Q: The target is a thiosulfate sulfurtransferase from Actinomycetes.

Target sequence: MYPLVTAEWLNQHLGRTDVVILDASISLAPTPVSHSEYIPGAKIMDIDGAFSDLTSGVPHTMISEAECERQLRALGVNDDSIVIIYDNQGIYSAPRGWWMLKSMGLPNVAVLDGGLPTWQAHGLPTWQAHGFPTEAHPSAPAEPGTVTTRFQPDYFVTAQHVLSLLDDAPTAVIDARSHERFLGLAPEPRKGLRPGHMPGAINIPFTTVQNNNLMLPPQQLREVFSEALGNKQRIITSCGSGVTACVITLAATLAGYEELAVYDGSWSEWGRPGDLPVTA

Starting minibinder: MAAERVLSGLDYYFDIMSALSRMGDEEIRERQREALEKLRDLSEAEEKEKFSREDLESIREELEFLEREAEGNPQLAEALRRHRERAEELLRR

Co-folded model of the target and the binder:
């Protein structure tokens, strides 16, 4: 399935039983979920909780195939479901949900282009204030789903695998963090991490592949990656904790790259005191 | 679990606000660093009684600063406005 859908498409398909809408928002407030508007029928995909391995000691690491299957069934997902994932910041955490489900072999998964902000403003002339409909509360499925999952381990890489590829000519390691964090000029939100980046990594801050909540058009994305990567064709994405790396992975998919993997541990693992190399 | 949820949100702010720093102005960068640390403090708070009224007023002012620095990014400005409104709500108590 093409990895993006428009707000128009989704609005036209509300109420279909084979369309499952997942809200993958990460709370930016001190409470777990503080927003009061949901796309009709949306169910919570808890990126920080149920969809993270909380026992690993590294944030946002992949859960087991069996656990992911249980969680998706609890959300009403079937083998034939069209799964649309959005978040409330535009396109921030929804691509993480997309990549997880793709790695589990789900064939019909896409991100809502522009996320909730675009949905809330969409379909109106510039002089009108109302977008597509919203609901005050998330939904629950009438019954559990029946999806089967098959984990594809090549969608993710370990720190040791990344280490072995730092000097690999066809491989680009892309850091999605801000330029200031990449250079070690801004603090890390997690205390104790070393400032800087992986040697040889290329910085593409996740905000640079978007405009007004929308992903850049594929032609523009191809230009961004071609300029940054030259002839490199294998992409490993990293960030602070494995979330915004997936925004870059989505952008690379739209640009036509096929050899993609996410470094789940990202800076929250690599930046720990230890023997992994760091430069500024 | 609650600590990790807070840290997840802070990754977003640290990426966005660091990217908005004005080039070549060390005073503004230092002000942004301090403001981000206050946002982290507010985001980690579970109860308002952990902050004095004076602390909340300082946090609110720094959030106003961050909000102005984000004026070229409406999505970020909106998120920062929500945090400022939380601080203001706590001040009304």

A: All structures and outcomes here are computed predictions, and none has been checked by experiment.

Q: What does Y12A+A19V do in the first round?

A: It scores below the starting design, which remains the parent. In the binder's first helix, Tyr12 hydrogen-bonds to the target's Gln89 and rests against Tyr92 and Phe206, while Ala19 only grazes target Ser178. The variant cannot be placed reliably, so its contacts are unknown. Losing a well-seated aromatic ring is the likelier cause, though Val19 may contribute.

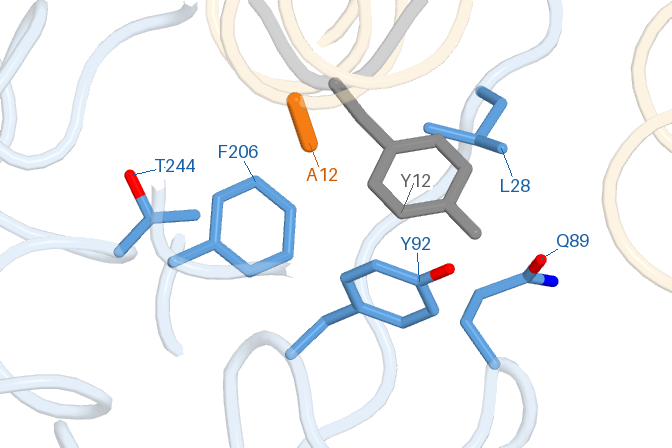
Y12A beside target Leu28, Gln89, Tyr92 and Phe206, with the old side chain gray, the new one orange and target residues blue. These views use one predicted model apiece and draw its polar contacts as dashes; the description keeps to bonds found in a majority of the models.

Q: What about A19E+H83Y?

A: This pair comes out ahead in the prediction and becomes the parent. Glu19 reaches farther than alanine, touching the target's Ser178 and Pro205 and hydrogen-bonding to the backbone of His179. In the binder's fourth helix, Tyr83 trades histidine's contacts with target Leu28 and Ala29 for one with Pro30. The hydrogen bond to Leu28's backbone now comes from binder Tyr13, and binder Arg33 gains a salt bridge to target Glu180. Either swap could be responsible.

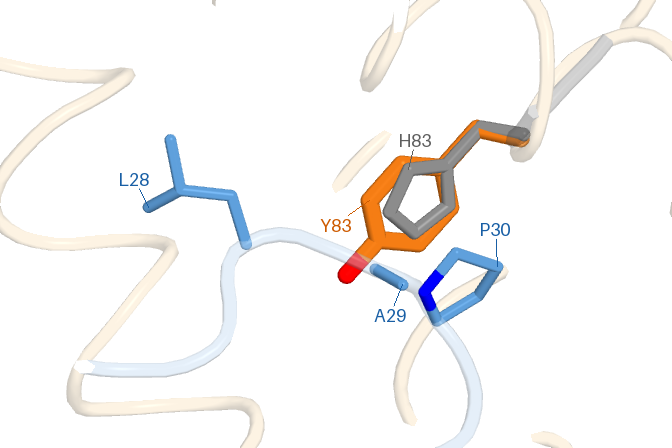
H83Y near target Leu28, Ala29 and Pro30.

Q: How does D11F+Q75K fare?

A: It falls far behind the parent, with no trustworthy placement on the target. Binder Asp11, in the first helix, forms salt bridges with target Arg181 and Arg190 and a hydrogen bond with Ser241. Phenylalanine can make none of these, which probably matters more than changing Gln75, a fourth-helix residue that only skims the target here.

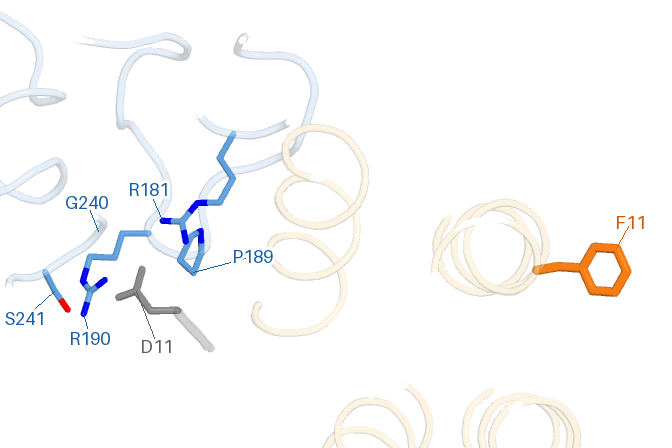
D11F among target Arg181, Arg190 and Ser241.

Q: And F14P+R33E?

A: The variant scores far below the parent, and its pose is uncertain. Binder Phe14 lies along the target loop of Pro187, Glu188 and Pro189; proline removes that ring and tends to disrupt a helix. In the binder's second helix, Arg33 pairs with target Glu180 and hydrogen-bonds to the backbone of Leu185, whereas glutamate would likely repel Glu180. Both swaps are plausible culprits.

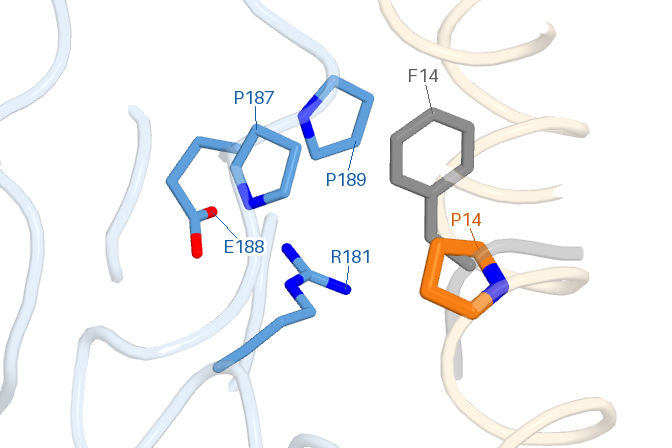
F14P beside target Pro187, Glu188 and Pro189.

Q: What happens with S8D+S21I, both in the first helix?

A: It comes out behind in the prediction. Binder Ser8 hydrogen-bonds to target Asp48 and His60. Asp8 keeps the His60 bond and gains a salt bridge to Arg190, but replaces the Asp48 bond with a close approach of like charges, which may outweigh the gain. Binder Ser21 hardly reaches target Glu180, and Ile21 makes no lasting contact.

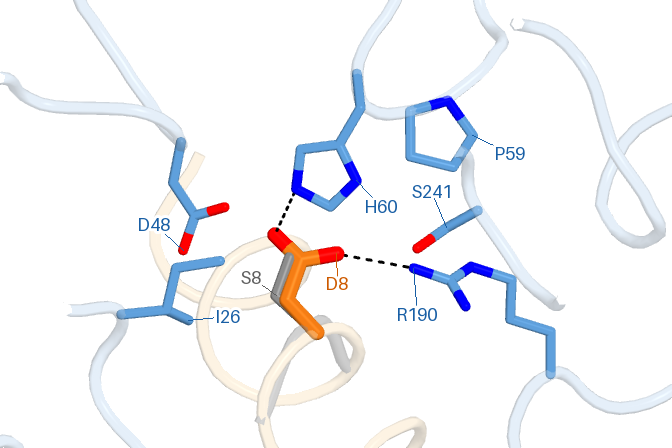
S8D among target Asp48, His60 and Arg190.

Q: Where does E19K+Y83R land?

A: Far below the parent, without a dependable pose. The binder loses Glu19, whose carboxylate can accept a hydrogen bond from the backbone of target His179 as lysine cannot. It also loses the Tyr83 ring against target Pro30. Positive charge may suit these sites poorly, but the two effects cannot be separated.

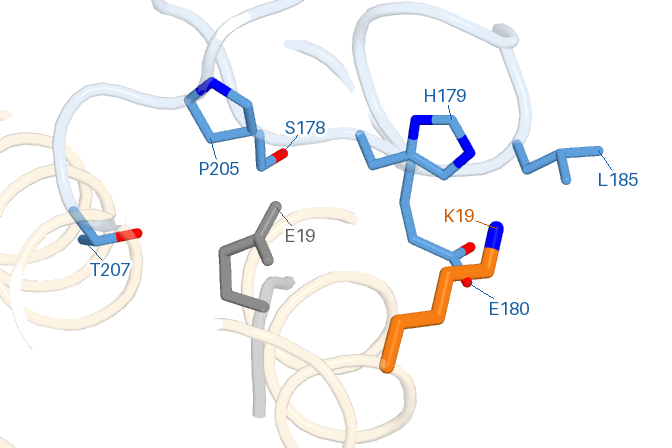
E19K near target Ser178, His179 and Pro205.

Q: What does G9L+Y83W do?

A: The prediction puts it far behind. In the first helix, Leu9 presses against target Ile26 and Leu28, which glycine scarcely touched. Trp83 leaves target Pro30 and merely brushes Leu28. Meanwhile binder Tyr12 loses its Leu28 contact and its bond to Gln89, and Tyr13 loses its bond to Leu28's backbone. The added bulk seems to displace useful interactions.

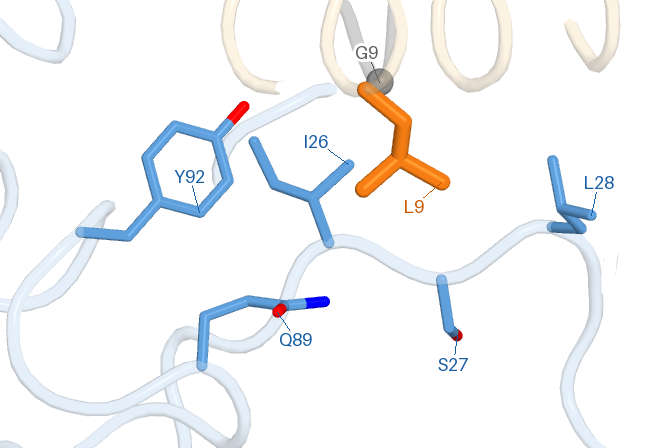
G9L beside target Ile26, Ser27 and Leu28.

Q: And L76Y+Y83K, both in the fourth helix?

A: This one scores below the parent. Tyr76 reaches target Thr207, where leucine had no stable contact, and Lys83 lies against target Gln89 instead of Pro30. Binder Tyr12 and Tyr13 lose the same interactions as in the previous round. The binder appears to shift, and its new contacts with target residues 29 to 31 evidently do not compensate.

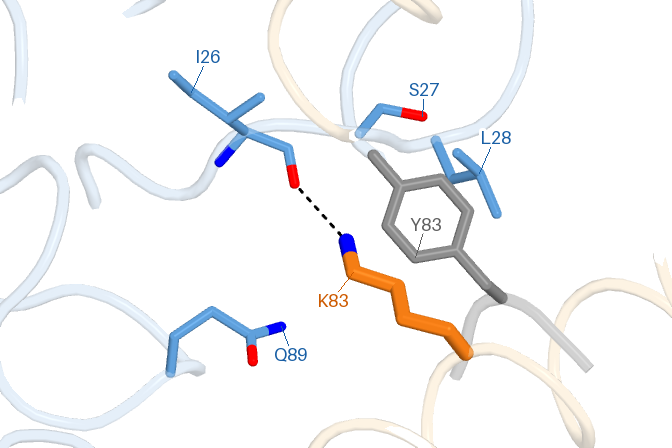
Y83K with target Ile26, Ser27, Leu28 and Gln89.

Q: How does D15Y+R33F compare?

A: It comes out far behind, and the prediction finds no convincing pose. Binder Asp15, in the first helix, makes a salt bridge with target Arg181 and a hydrogen bond to the backbone of Ser178. Arg33 supplies the bridge to target Glu180. Aromatic rings remove both charges, and probably fit this polar patch badly.

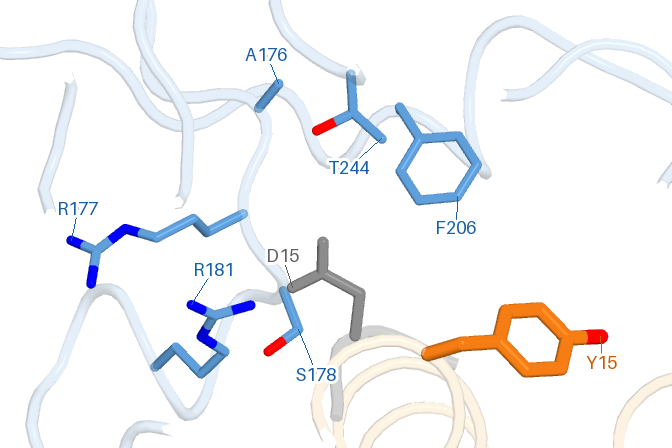
D15Y among target Arg177, Ser178, Arg181 and Phe206.

Q: What about R5F+E37V?

A: The result is far below the parent, with the binder's position unresolved. Arg5, early in the first helix, forms a salt bridge with target Asp46 and lies against Asp48, an acidic patch that offers phenylalanine little. In the second helix, Glu37 touches target Pro187; valine is shorter and less comfortable in a helix. Either change could hurt.

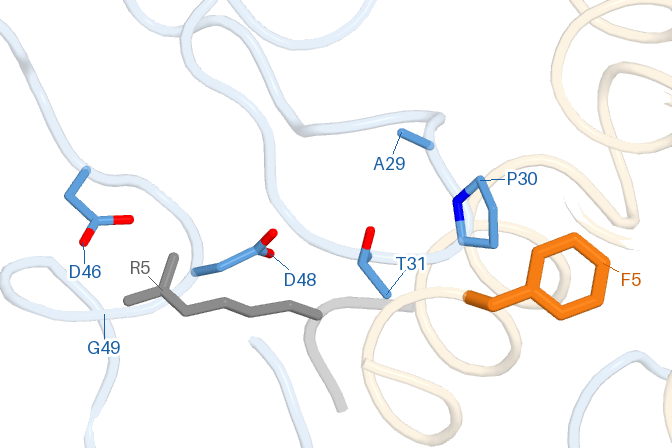
R5F near target Asp46, Asp48 and Gly49.

Q: What comes of E44T+R82A?

A: It scores above the parent and takes its place. In the fourth helix, Ala82 settles against target Pro30, which arginine only grazed, and binder Ser18 gains contact with target Glu180. Thr44, in the second helix, gives up glutamate's salt bridge to target Lys191. A small side chain may sit better beside the proline, but the contacts do not fully explain the gain.

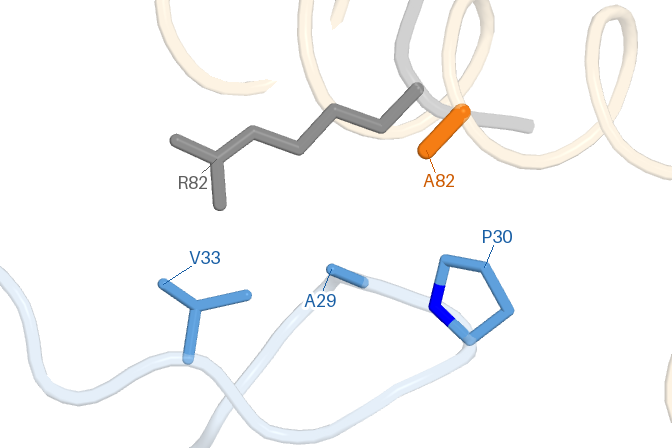
R82A beside target Ala29, Pro30 and Val33.

Q: And R22E+Q32T?

A: This comes out far ahead in the prediction and is the new parent. In the first helix, Arg22 hardly met target Glu180, while Glu22 rests against His179, despite Glu180's like charge nearby. Binder position 32, in the second helix, has no persistent target contact either way. Binder Ile16 gains contact with target Phe206, but Ser18 loses Glu180 and Asp11 loses a backbone hydrogen bond to Arg181. These mixed changes leave the size of the gain unexplained.

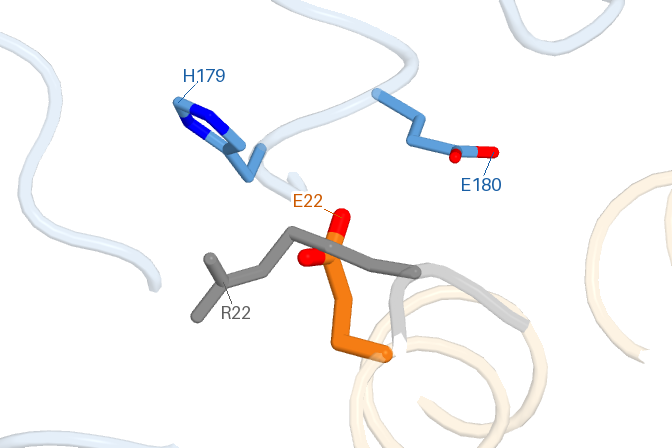
R22E near target His179 and Glu180.

Q: How does Q75R+L76V do?

A: It scores below the parent. Binder Gln75 now touches target Asn88 and hydrogen-bonds to Gln89; the longer Arg75 bonds to target Gln210 instead. Val76 loses leucine's faint contacts, and binder Ile16 comes away from target Phe206. Glutamine may simply match this polar spot better.

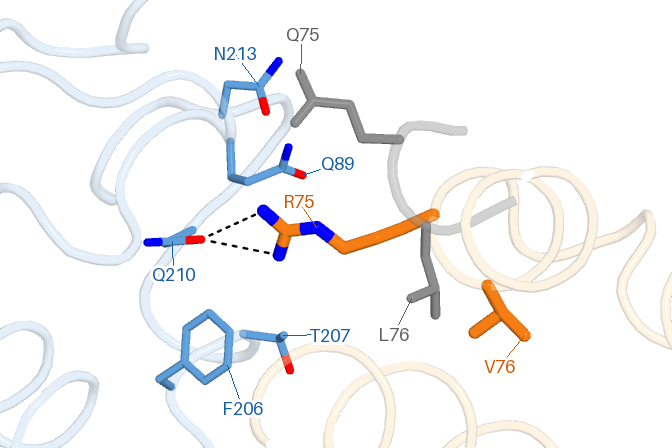
Q75R+L76V with target Gln89, Phe206, Thr207 and Gln210.

Q: What is the outcome for R5V+Y83A?

A: The pair trails the parent in the prediction. Val5 still touches target Asp48 but cannot form the salt bridge to Asp46. Ala83 keeps target Pro30 but loses Ala29, which Tyr83 reaches in this parent, and binder Ala82 slips off Pro30. Both smaller side chains give something up, so the cost may be shared.

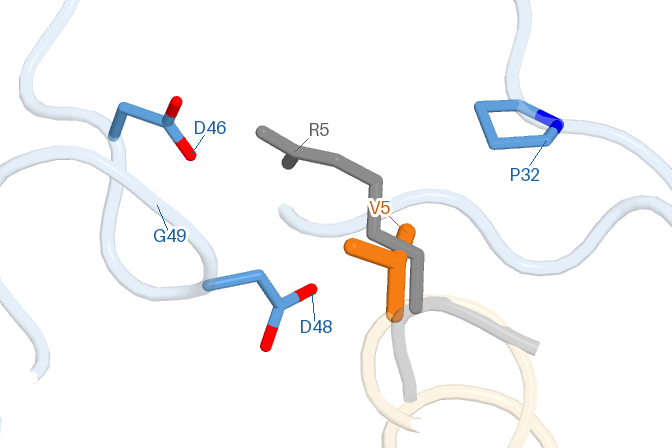
R5V near target Asp46 and Asp48.

Q: What about D11E+E22R?

A: It scores about level with the parent, which is retained. Glu11 keeps the salt bridge to target Arg190 and the hydrogen bond to Ser241, losing the Arg181 bridge but touching Pro189. Arg22 lies against target His179 much as glutamate did. Position 11 seems to tolerate either acid, and the tie cautions against crediting Glu22 alone for the earlier jump.

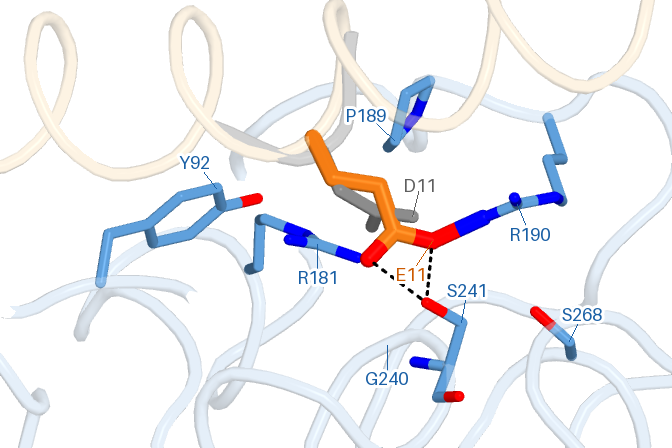
D11E among target Arg181, Pro189, Arg190 and Ser241.

Q: And E37D+R40Q, both in the second helix?

A: That variant comes out behind. Asp37 still touches target Pro187. Binder Arg40 hydrogen-bonds to the backbone of target Glu188 and lies against Pro189 and Lys191. Gln40 keeps that bond, adds one to Pro189's backbone and removes the like charge beside Lys191. Binder Arg33 does lose its Pro187 contact, but the contacts otherwise give little reason for the drop.

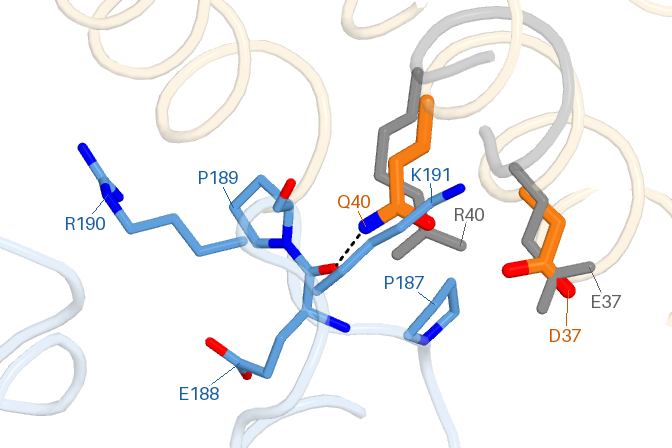
E37D+R40Q along the target loop from Pro187 to Lys191.

Q: How does R40E+Q75E fare?

A: It scores far below the parent. Glu40 touches target Lys191 without forming a salt bridge, and loses the Pro189 contact and the bond to Glu188's backbone, presumably because a carboxylate cannot donate a hydrogen bond. Glu75 loses its hold on target Asn88 and Gln89. Binder Ile16 and Ala82 also part from target Phe206 and Pro30, so the losses are widespread.

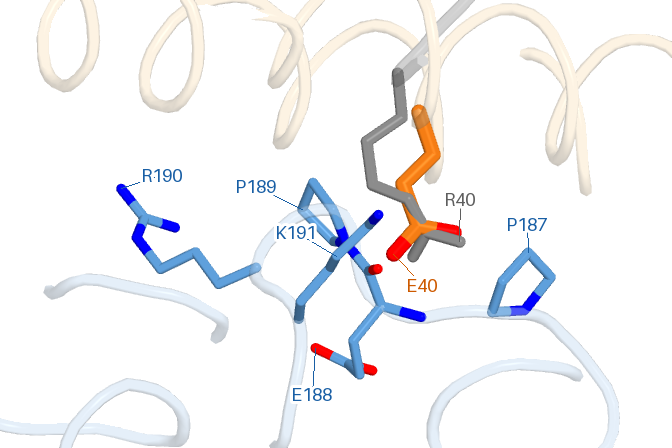
R40E beside target Glu188, Pro189 and Lys191.

Q: Which design is best overall?

A: The one carrying A19E+H83Y, E44T+R82A and R22E+Q32T. It scores far above the start, with a confidently predicted interface.

Final sequence: MAAERVLSGLDYYFDIMSELSEMGDEEIRERTREALEKLRDLSTAEEKEKFSREDLESIREELEFLEREAEGNPQLAEALRAYRERAEELLRR

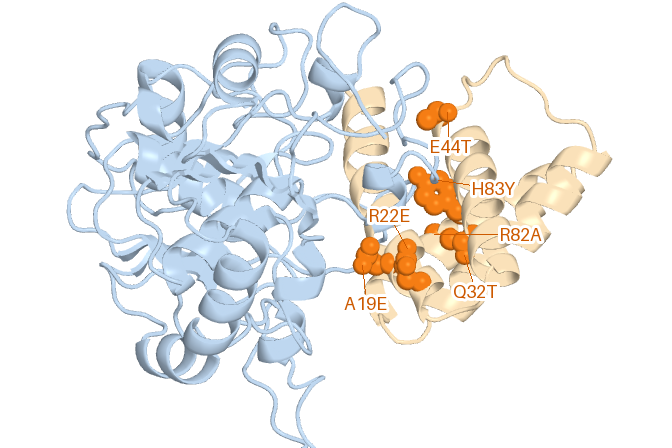
The final complex, with the target pale blue, the binder pale orange and side chains that differ from the start as orange spheres.

Q: What does this target want from a binder?

A: The swaps came in pairs, so single-position preferences are inferences. The predictions favor an interface carried by the binder's first helix: acids at 11 and 15 facing target Arg181 and Arg190, Arg5 facing Asp46, and a small neutral serine at 8 beside Asp48 and His60. Aromatic rings at 12, 13 and 14 cover target Phe206, Leu28 and the Pro187 loop, while Glu19 reaches the backbone of His179.

In support, they favor binder Arg33 by target Glu180, Arg40 by Glu188's backbone, Gln75 by Gln89, and Ala82 with Tyr83 against Pro30. They disfavor designs that replace the paired charges with nonpolar or aromatic side chains, put proline in the first helix, add bulk at 9, or place an acid at 8, 33 or 40. New contacts tend not to pay when the hydrogen bonds of binder Tyr12 and Tyr13 are lost along the way.